Our target was aldose 1-epimerase from Flavobacterium, or possibly one domain of it. The site was built mostly from loops, with some help from strands and short stretches of helix, and it mixed nonpolar side chains with polar and charged ones.

The target sequence was: MNITIKNDYISAALLSKGAELCGLYYKERNYIWEGNPKFWAKHAPVLFPIVGTLKNNTYTIDNQEFKLPRHGFARDYVFDIKSHASDCIVFVLQANEVTQQMYPFQFLFEISYQLIVTKLVVSYHVLNNDVTPMPFCIGGHPAFALPLDFENYSLDFQQNTSLTTFLLDNDLLSNTTKTLQLDQGKLPLNYNLFENDALVIKNIPSKSVQITENGTPFLKLDYTDFPDLGIWTKVDAPFICIEPWFGYADTPNCTGNLFEKEGIIILKPNQAFKASFEVEVL

The starting design was a helical minibinder of 87 residues: MEVEFTSEEMTMIFRLIMQLRGLAKRLIEAGLSAEERVRRFREKAARTGAEFVREFAEVSPEESLREAKKILKAIVEANLKRLREAR

Predicted structure:
Amino acid sequence: MNITIKNDYISAALLSKGAELCGLYYKERNYIWEGNPKFWAKHAPVLFPIVGTLKNNTYTIDNQEFKLPRHGFARDYVFDIKSHASDCIVFVLQANEVTQQMYPFQFLFEISYQLIVTKLVVSYHVLNNDVTPMPFCIGGHPAFALPLDFENYSLDFQQNTSLTTFLLDNDLLSNTTKTLQLDQGKLPLNYNLFENDALVIKNIPSKSVQITENGTPFLKLDYTDFPDLGIWTKVDAPFICIEPWFGYADTPNCTGNLFEKEGIIILKPNQAFKASFEVEVL
Amino acid sequence: MEVEFTSEEMTMIFRLIMQLRGLAKRLIEAGLSAEERVRRFREKAARTGAEFVREFAEVSPEESLREAKKILKAIVEANLKRLREAR
């Protein structure tokens, strides 16, 4: 189901499947990747209850094994609409018999999209309706459209001089690092950056990044609440994903117990988790 | 109460929850009356709960054990409600 919200400045398009942002429009320009299957058929999937890949696509707790697909299951399910106003929508997914086969916790997961002037605020709300502590990761995966040549773009991290990235090895996050040098806070984009898959930054030192087009900022992503960041594209693709995360893929040496997973959030019974990121079109 | 459980403690709590939920499910599937389901559940849950408390106490401080006992009570009550209401 394709849904639209708008205010006097911007509009956004959303899909009930995965509660996925699929368009963000300002002055006739779409800032969200169009989903051309030639390159990549998604737009901005939401990642829950894991980010990235578990070792063997499984986790264990007390010798019980559970399967979870890469990036979790939320992006594959149709959310219900809790509320819908002109400039705001709230989606909800509740635990059910199917989700409990993969993830035996009684969760409620809400995603809200709200337009404020030229900003889209994306908010996650996770409630633990269970009597057990609930382990999870969560994140966004927005792809931003880059209609010019990829090398016309840079990511501006402002005051940072370098970023430490962790290399992926067969979809798992190794302890091998690589330092990306920034030119006055800027990372010029080229596809060679992604020759070893996504750039993964734990404990990102910045709170926001701007995308520049021929030196002019046209989009700002504020991820203040989020400790981790993924950056990715497919070679030759006209988009860049900038992904605010709580958590990341398994390491090769992980125990497999989800409560022991590096970067995992543990949500106490009857408590809620909240986090937001903002996309501002400039 | 702001108790943070260790991973071992959370694993033990998870095991308890799954054991009791599994028991309730099997009693419903057995086609027993609501009264008989509740009676059998109470008997088995008392034994399972005592074992949980003993094992949890061996690896946990008193504050964590106190909180774990609240969880035990909550899951027993939730399953008793489920057993009374099942068709």

Every structure here was computed, and every outcome was inferred from those models, with nothing measured.

The binder met the site mainly through its first helix, from Ser7 to Arg21. Its Glu2, in the opening loop, paired with target Lys268, and its third helix brought Ala74 and Ile75 against target Val131. Each round made one change to the best design so far, which I'll call the working design.

We began with Met10Arg, which was predicted to leave a far poorer binder than the working design. In the first helix, Met10 had nestled against target Pro133, Phe259 and Ile266. With arginine, the binder could not be placed reliably. The likely trouble was that this nonpolar patch offered nothing to compensate a charge taken out of water.

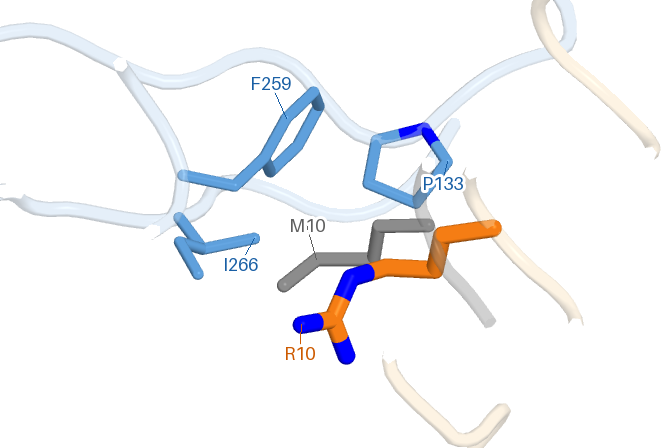
Met10Arg beside target Pro133, Phe259 and Ile266, with the old side chain in gray, the new one in orange and target residues in blue. Here and below, any dashes link polar atoms that lie close in one sampled model; some don't hold up in repeat predictions, and the text doesn't count them.

The prediction for the next change, Thr11Lys, was a much worse binder. Thr11 had rested on target Asp62 and hydrogen-bonded to target Asn257, and the variant gave no trustworthy docked arrangement. Lysine might seem a natural partner for the aspartate, but it was probably too long to stand in for a compact side chain bonding at close range.

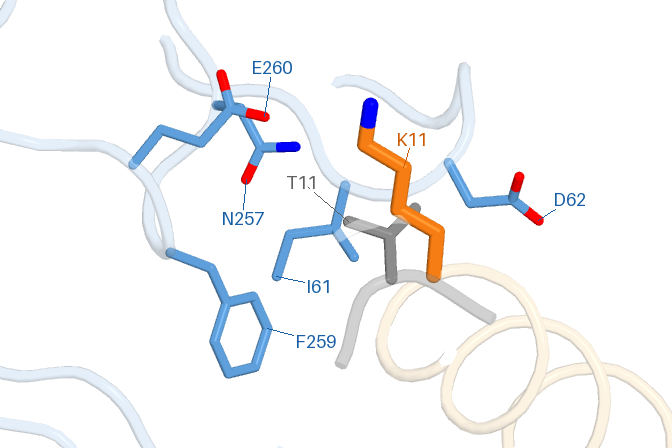
Thr11Lys among target Ile61, Asp62, Asn257, Phe259 and Glu260.

Taken on its own, Arg21Glu appeared to disfavor modelled binding strongly. Farther along the first helix, Arg21 had formed a salt bridge with target Asp130. Glutamate left the binder's position uncertain, presumably because it turned an attraction into a repulsion between acids.

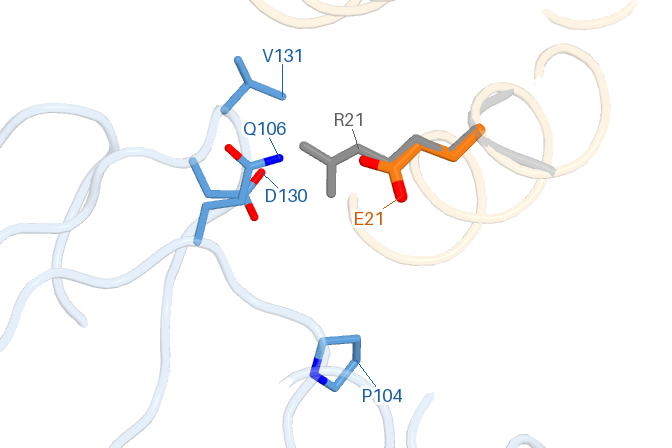
Arg21Glu, laid onto the earlier design's pose, near target Pro104, Gln106, Asp130 and Val131.

Arg21Leu, at the same position, was a large loss for predicted binding. Again no dependable complex emerged. Since leucine carries no charge, repulsion alone could not explain both results. Together they suggested that the arginine's pairing with target Asp130 was itself valuable, and the starting sequence remained the working design.

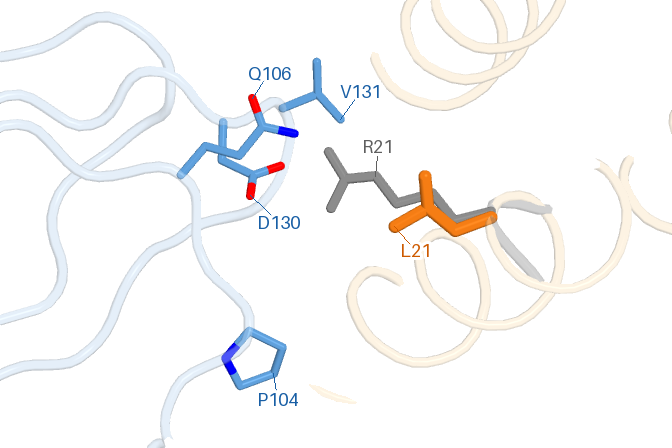
Arg21Leu, laid onto the earlier design's pose, near target Pro104, Gln106, Asp130 and Val131.

Ala78Val, in the third helix, probably improved binding, going by the models. Alanine had made no lasting contact with the target, and valine only grazed target Val131. Elsewhere, binder Arg21 gained a hydrogen bond to the backbone of target Pro104. The extra bulk may have adjusted how the helices sat, though so light a touch did not fully explain the result. Val78 was carried forward.

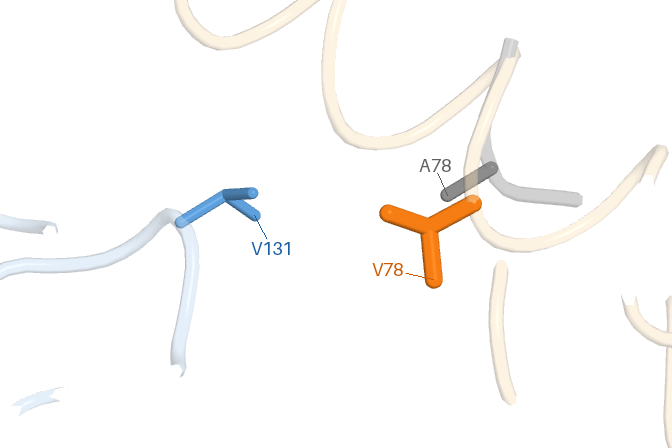
Ala78Val beside target Val131.

Compared with that new working design, Ile13Leu was predicted to give a better binder. Isoleucine, in the first helix, had leaned on target Thr132, whereas leucine lay against target Pro133. Binder Ile17 also lost its contact with target Val131. Leucine branches farther from the backbone and generally suits a helix better, so either shape or helix preference may have helped in this setting. Leu13 joined the working design.

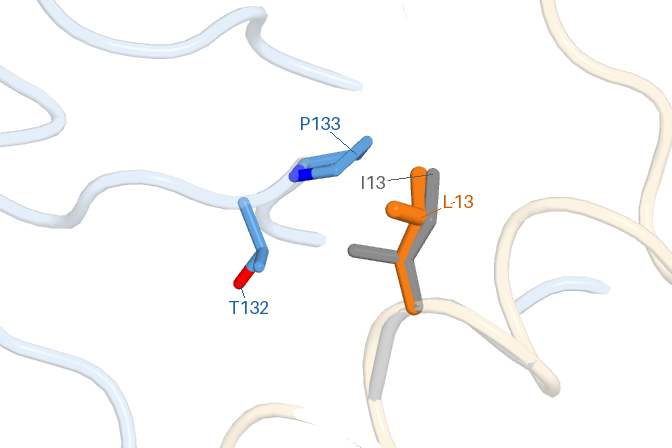
Ile13Leu beside target Thr132 and Pro133.

For Ile17Lys, the computed verdict was a far better binder. Isoleucine had by then been resting on target Thr132. Lysine kept that contact and added a salt bridge to target Asp130 and a hydrogen bond to the backbone of target Pro104. Binder Arg21, one helical turn away, gave up its own bond to that backbone and found target Gln100.

Lysine seemed to use its whole length here, with its carbon chain preserving the packing and its charged tip reaching polar partners that isoleucine could not bond to. The working design now carried Ile13Leu+Ile17Lys+Ala78Val.

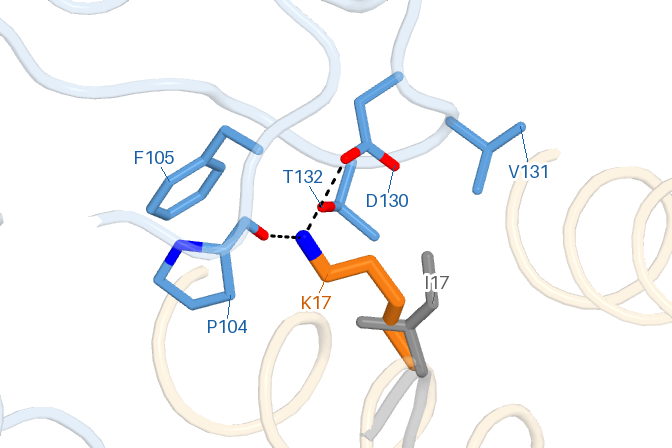
Ile17Lys among target Pro104, Phe105, Asp130, Val131 and Thr132.

By itself, Leu13Ser appeared neutral for predicted binding. Serine touched target Thr132 where leucine had touched target Pro133. That qualified the earlier lesson: with Lys17 in place, neither leucine's bulk nor its helix preference seemed essential. Having no advantage, serine was not kept.

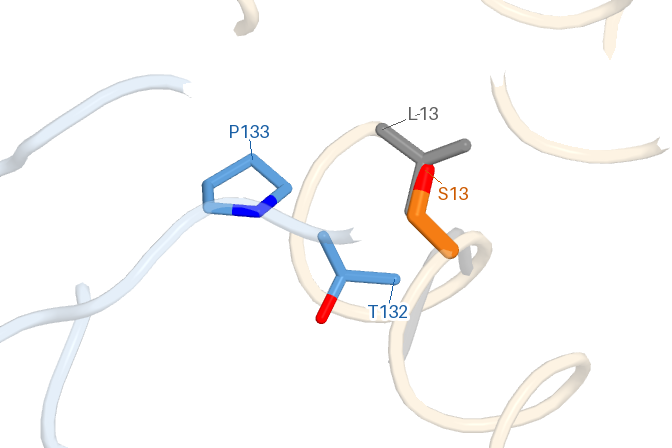
Leu13Ser beside target Thr132 and Pro133.

Ser7Pro was binding-neutral in the models. Near the start of the first helix, serine had both touched and hydrogen-bonded to target Glu260. Proline lost the bond but lay against target Phe259 as well as Glu260. Helices often accept proline in their first turn, and the added packing may have offset the missing bond. Ser7 stayed.

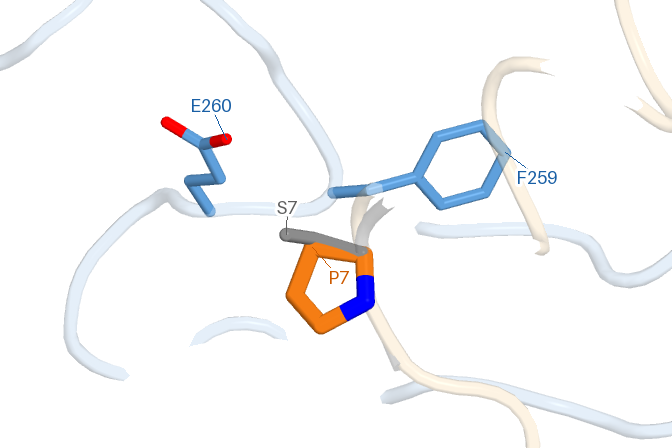
Ser7Pro beside target Phe259 and Glu260.

Met10Tyr probably made no difference to computed binding. Tyrosine covered the same target residues as methionine, namely Pro133, Phe259 and Ile266. Meanwhile binder Phe5 came onto target Pro133, and binder Thr11 lost a contact with target Ile61. Set beside the arginine result, this suggested that the patch could take a larger side chain if it offered an uncharged, largely nonpolar surface. The working design kept methionine.

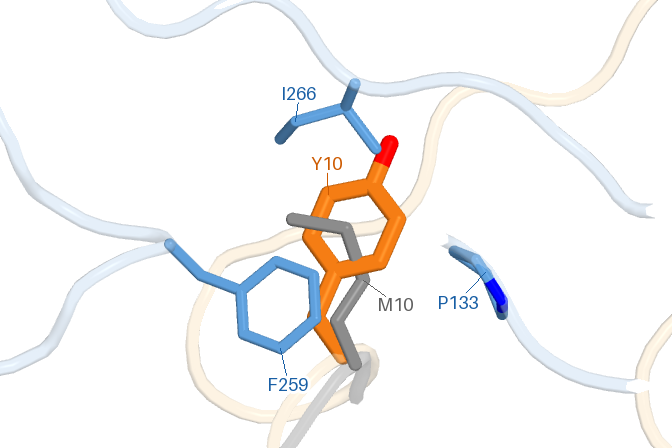
Met10Tyr beside target Pro133, Phe259 and Ile266.

Against the working design, Ala34Arg was predicted to leave binding about the same. This position lay in the second helix, where neither side chain made a persistent contact with the target. That was presumably why so large a shift in size and charge mattered so little, and the change was dropped.

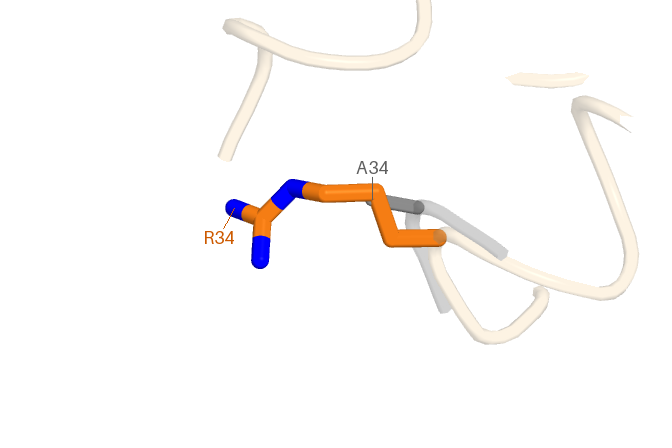
Ala34Arg, with no target residue close enough to be drawn.

The prediction for Leu13Thr was a neutral change. Like serine, threonine contacted target Thr132 in place of Pro133, and here binder Thr11 also slipped away from target Ile61. Isoleucine had contacted Thr132 too, so the choice of partner could not by itself explain leucine's earlier advantage. Position 13 looked tolerant in this background, and leucine remained.

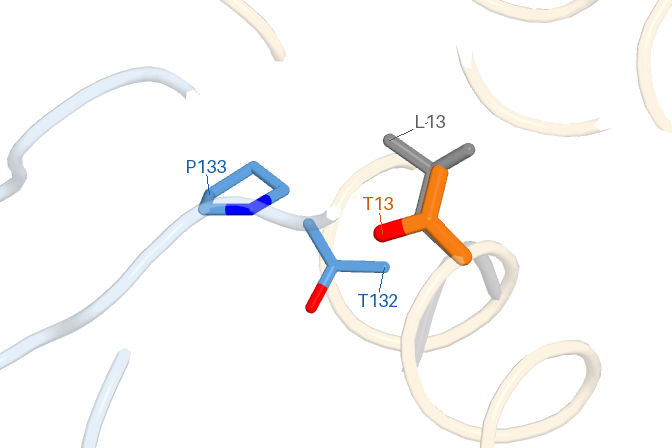
Leu13Thr beside target Thr132 and Pro133.

Considered alone, Arg15Lys appeared neither to help nor to hurt modelled binding. Arginine had lain against target Asp62 and formed a salt bridge with it, while lysine retained only the packing. This particular bridge therefore seemed dispensable, at least while a positive charge stayed nearby. The working design kept Arg15.

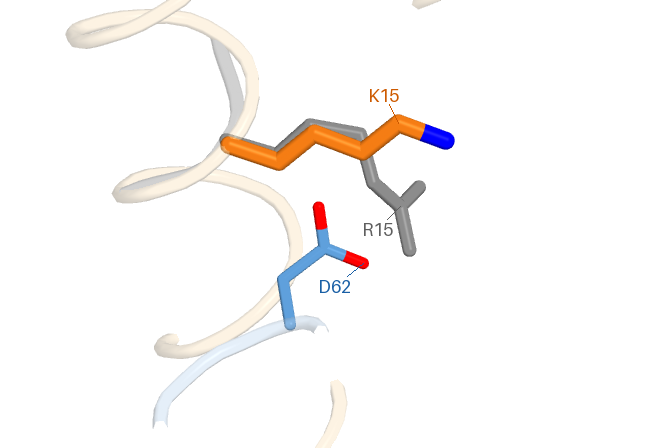
Arg15Lys beside target Asp62.

Phe14Met was a large loss for predicted binding. From the middle of the first helix's binding face, the phenylalanine ring had fitted among target Ile61, Phe66, Pro104 and Phe105. Methionine held on to Ile61 and Phe105 but exchanged the others for target Thr132 and Phe259.

The neighbours felt it too. Binder Thr11 lost target Ile61, binder Leu13 lost target Pro133, and binder Met18 moved from target Pro104 to Phe66. The broad, rigid ring had probably seated the whole helix in a way that a slim, flexible chain could not. Phe14 stayed.

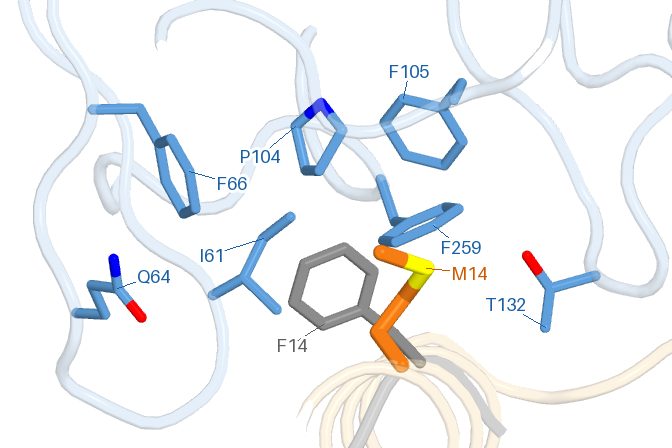
Phe14Met among target Ile61, Phe66, Pro104, Phe105, Thr132 and Phe259.

Met18Phe probably impaired binding, according to the models. Methionine had rested on target Pro104, while phenylalanine met target Gln64 instead. A plausible reading was that the stiff ring could not follow methionine's path, and so traded a nonpolar partner for a more polar one. The change was not kept.

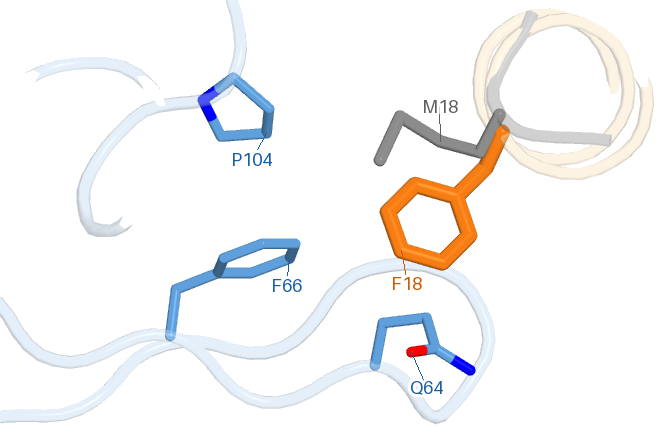
Met18Phe near target Gln64, Phe66 and Pro104.

Relative to the working design, Val3Trp was predicted to leave the binder about as good as before. This residue in the opening loop hydrogen-bonded to target Lys268 through its own backbone, which likely explained why the side chain mattered little. Binder Phe5 gained a contact with target Pro133, without evident benefit, and valine was retained.

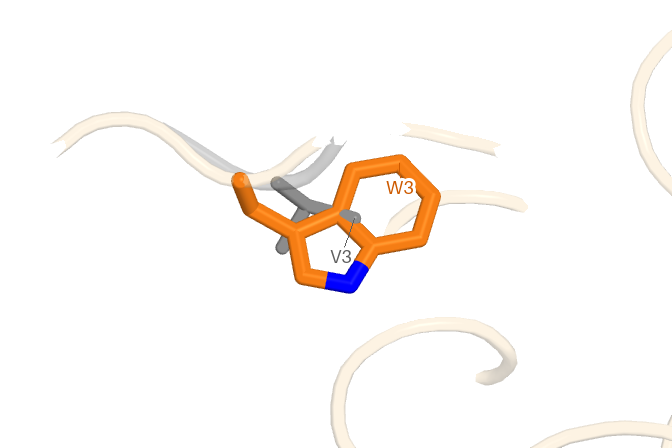
Val3Trp, with no target residue close enough to be drawn.

The best design overall was thus Ile13Leu+Ile17Lys+Ala78Val. It was predicted to be a far better binder than the start, and its interface was modelled with confidence.

Its sequence was: MEVEFTSEEMTMLFRLKMQLRGLAKRLIEAGLSAEERVRRFREKAARTGAEFVREFAEVSPEESLREAKKILKAIVEVNLKRLREAR

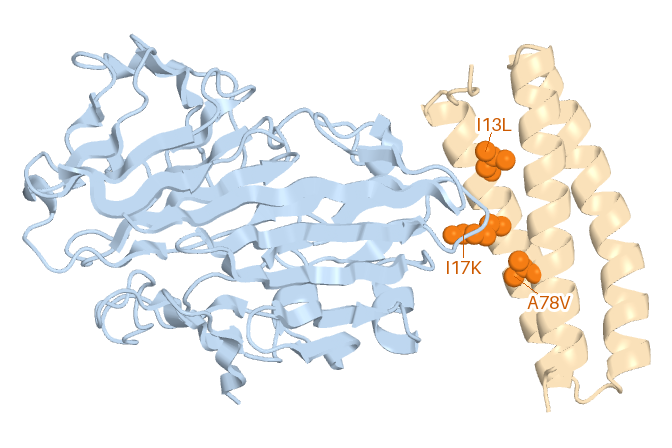
The whole final complex, with the target in pale blue, the binder in pale orange and the side chains changed by Ile13Leu+Ile17Lys+Ala78Val as orange spheres.

So what did this target want from a binder? The predictions favored a first helix with a nonpolar centre: an aromatic ring at binder position 14, methionine or tyrosine at 10, and flexible methionine at 18. Toward one end, they favored compact, hydrogen-bonding Thr11 against target Asn257. Toward the other, they favored the long, positive side chains of Lys17 and Arg21, both paired with target Asp130 and hydrogen-bonded to the target nearby.

Valine at binder position 78 and leucine at 13 each helped when introduced, although 13 later accepted small polar residues. Positions 3, 7, 15 and 34 tolerated the one alternative tried at each. The predictions argued against arginine on the nonpolar patch at 10, lysine at 11, giving up the ring at 14, adding one at 18, and removing or reversing the positive charge at 21.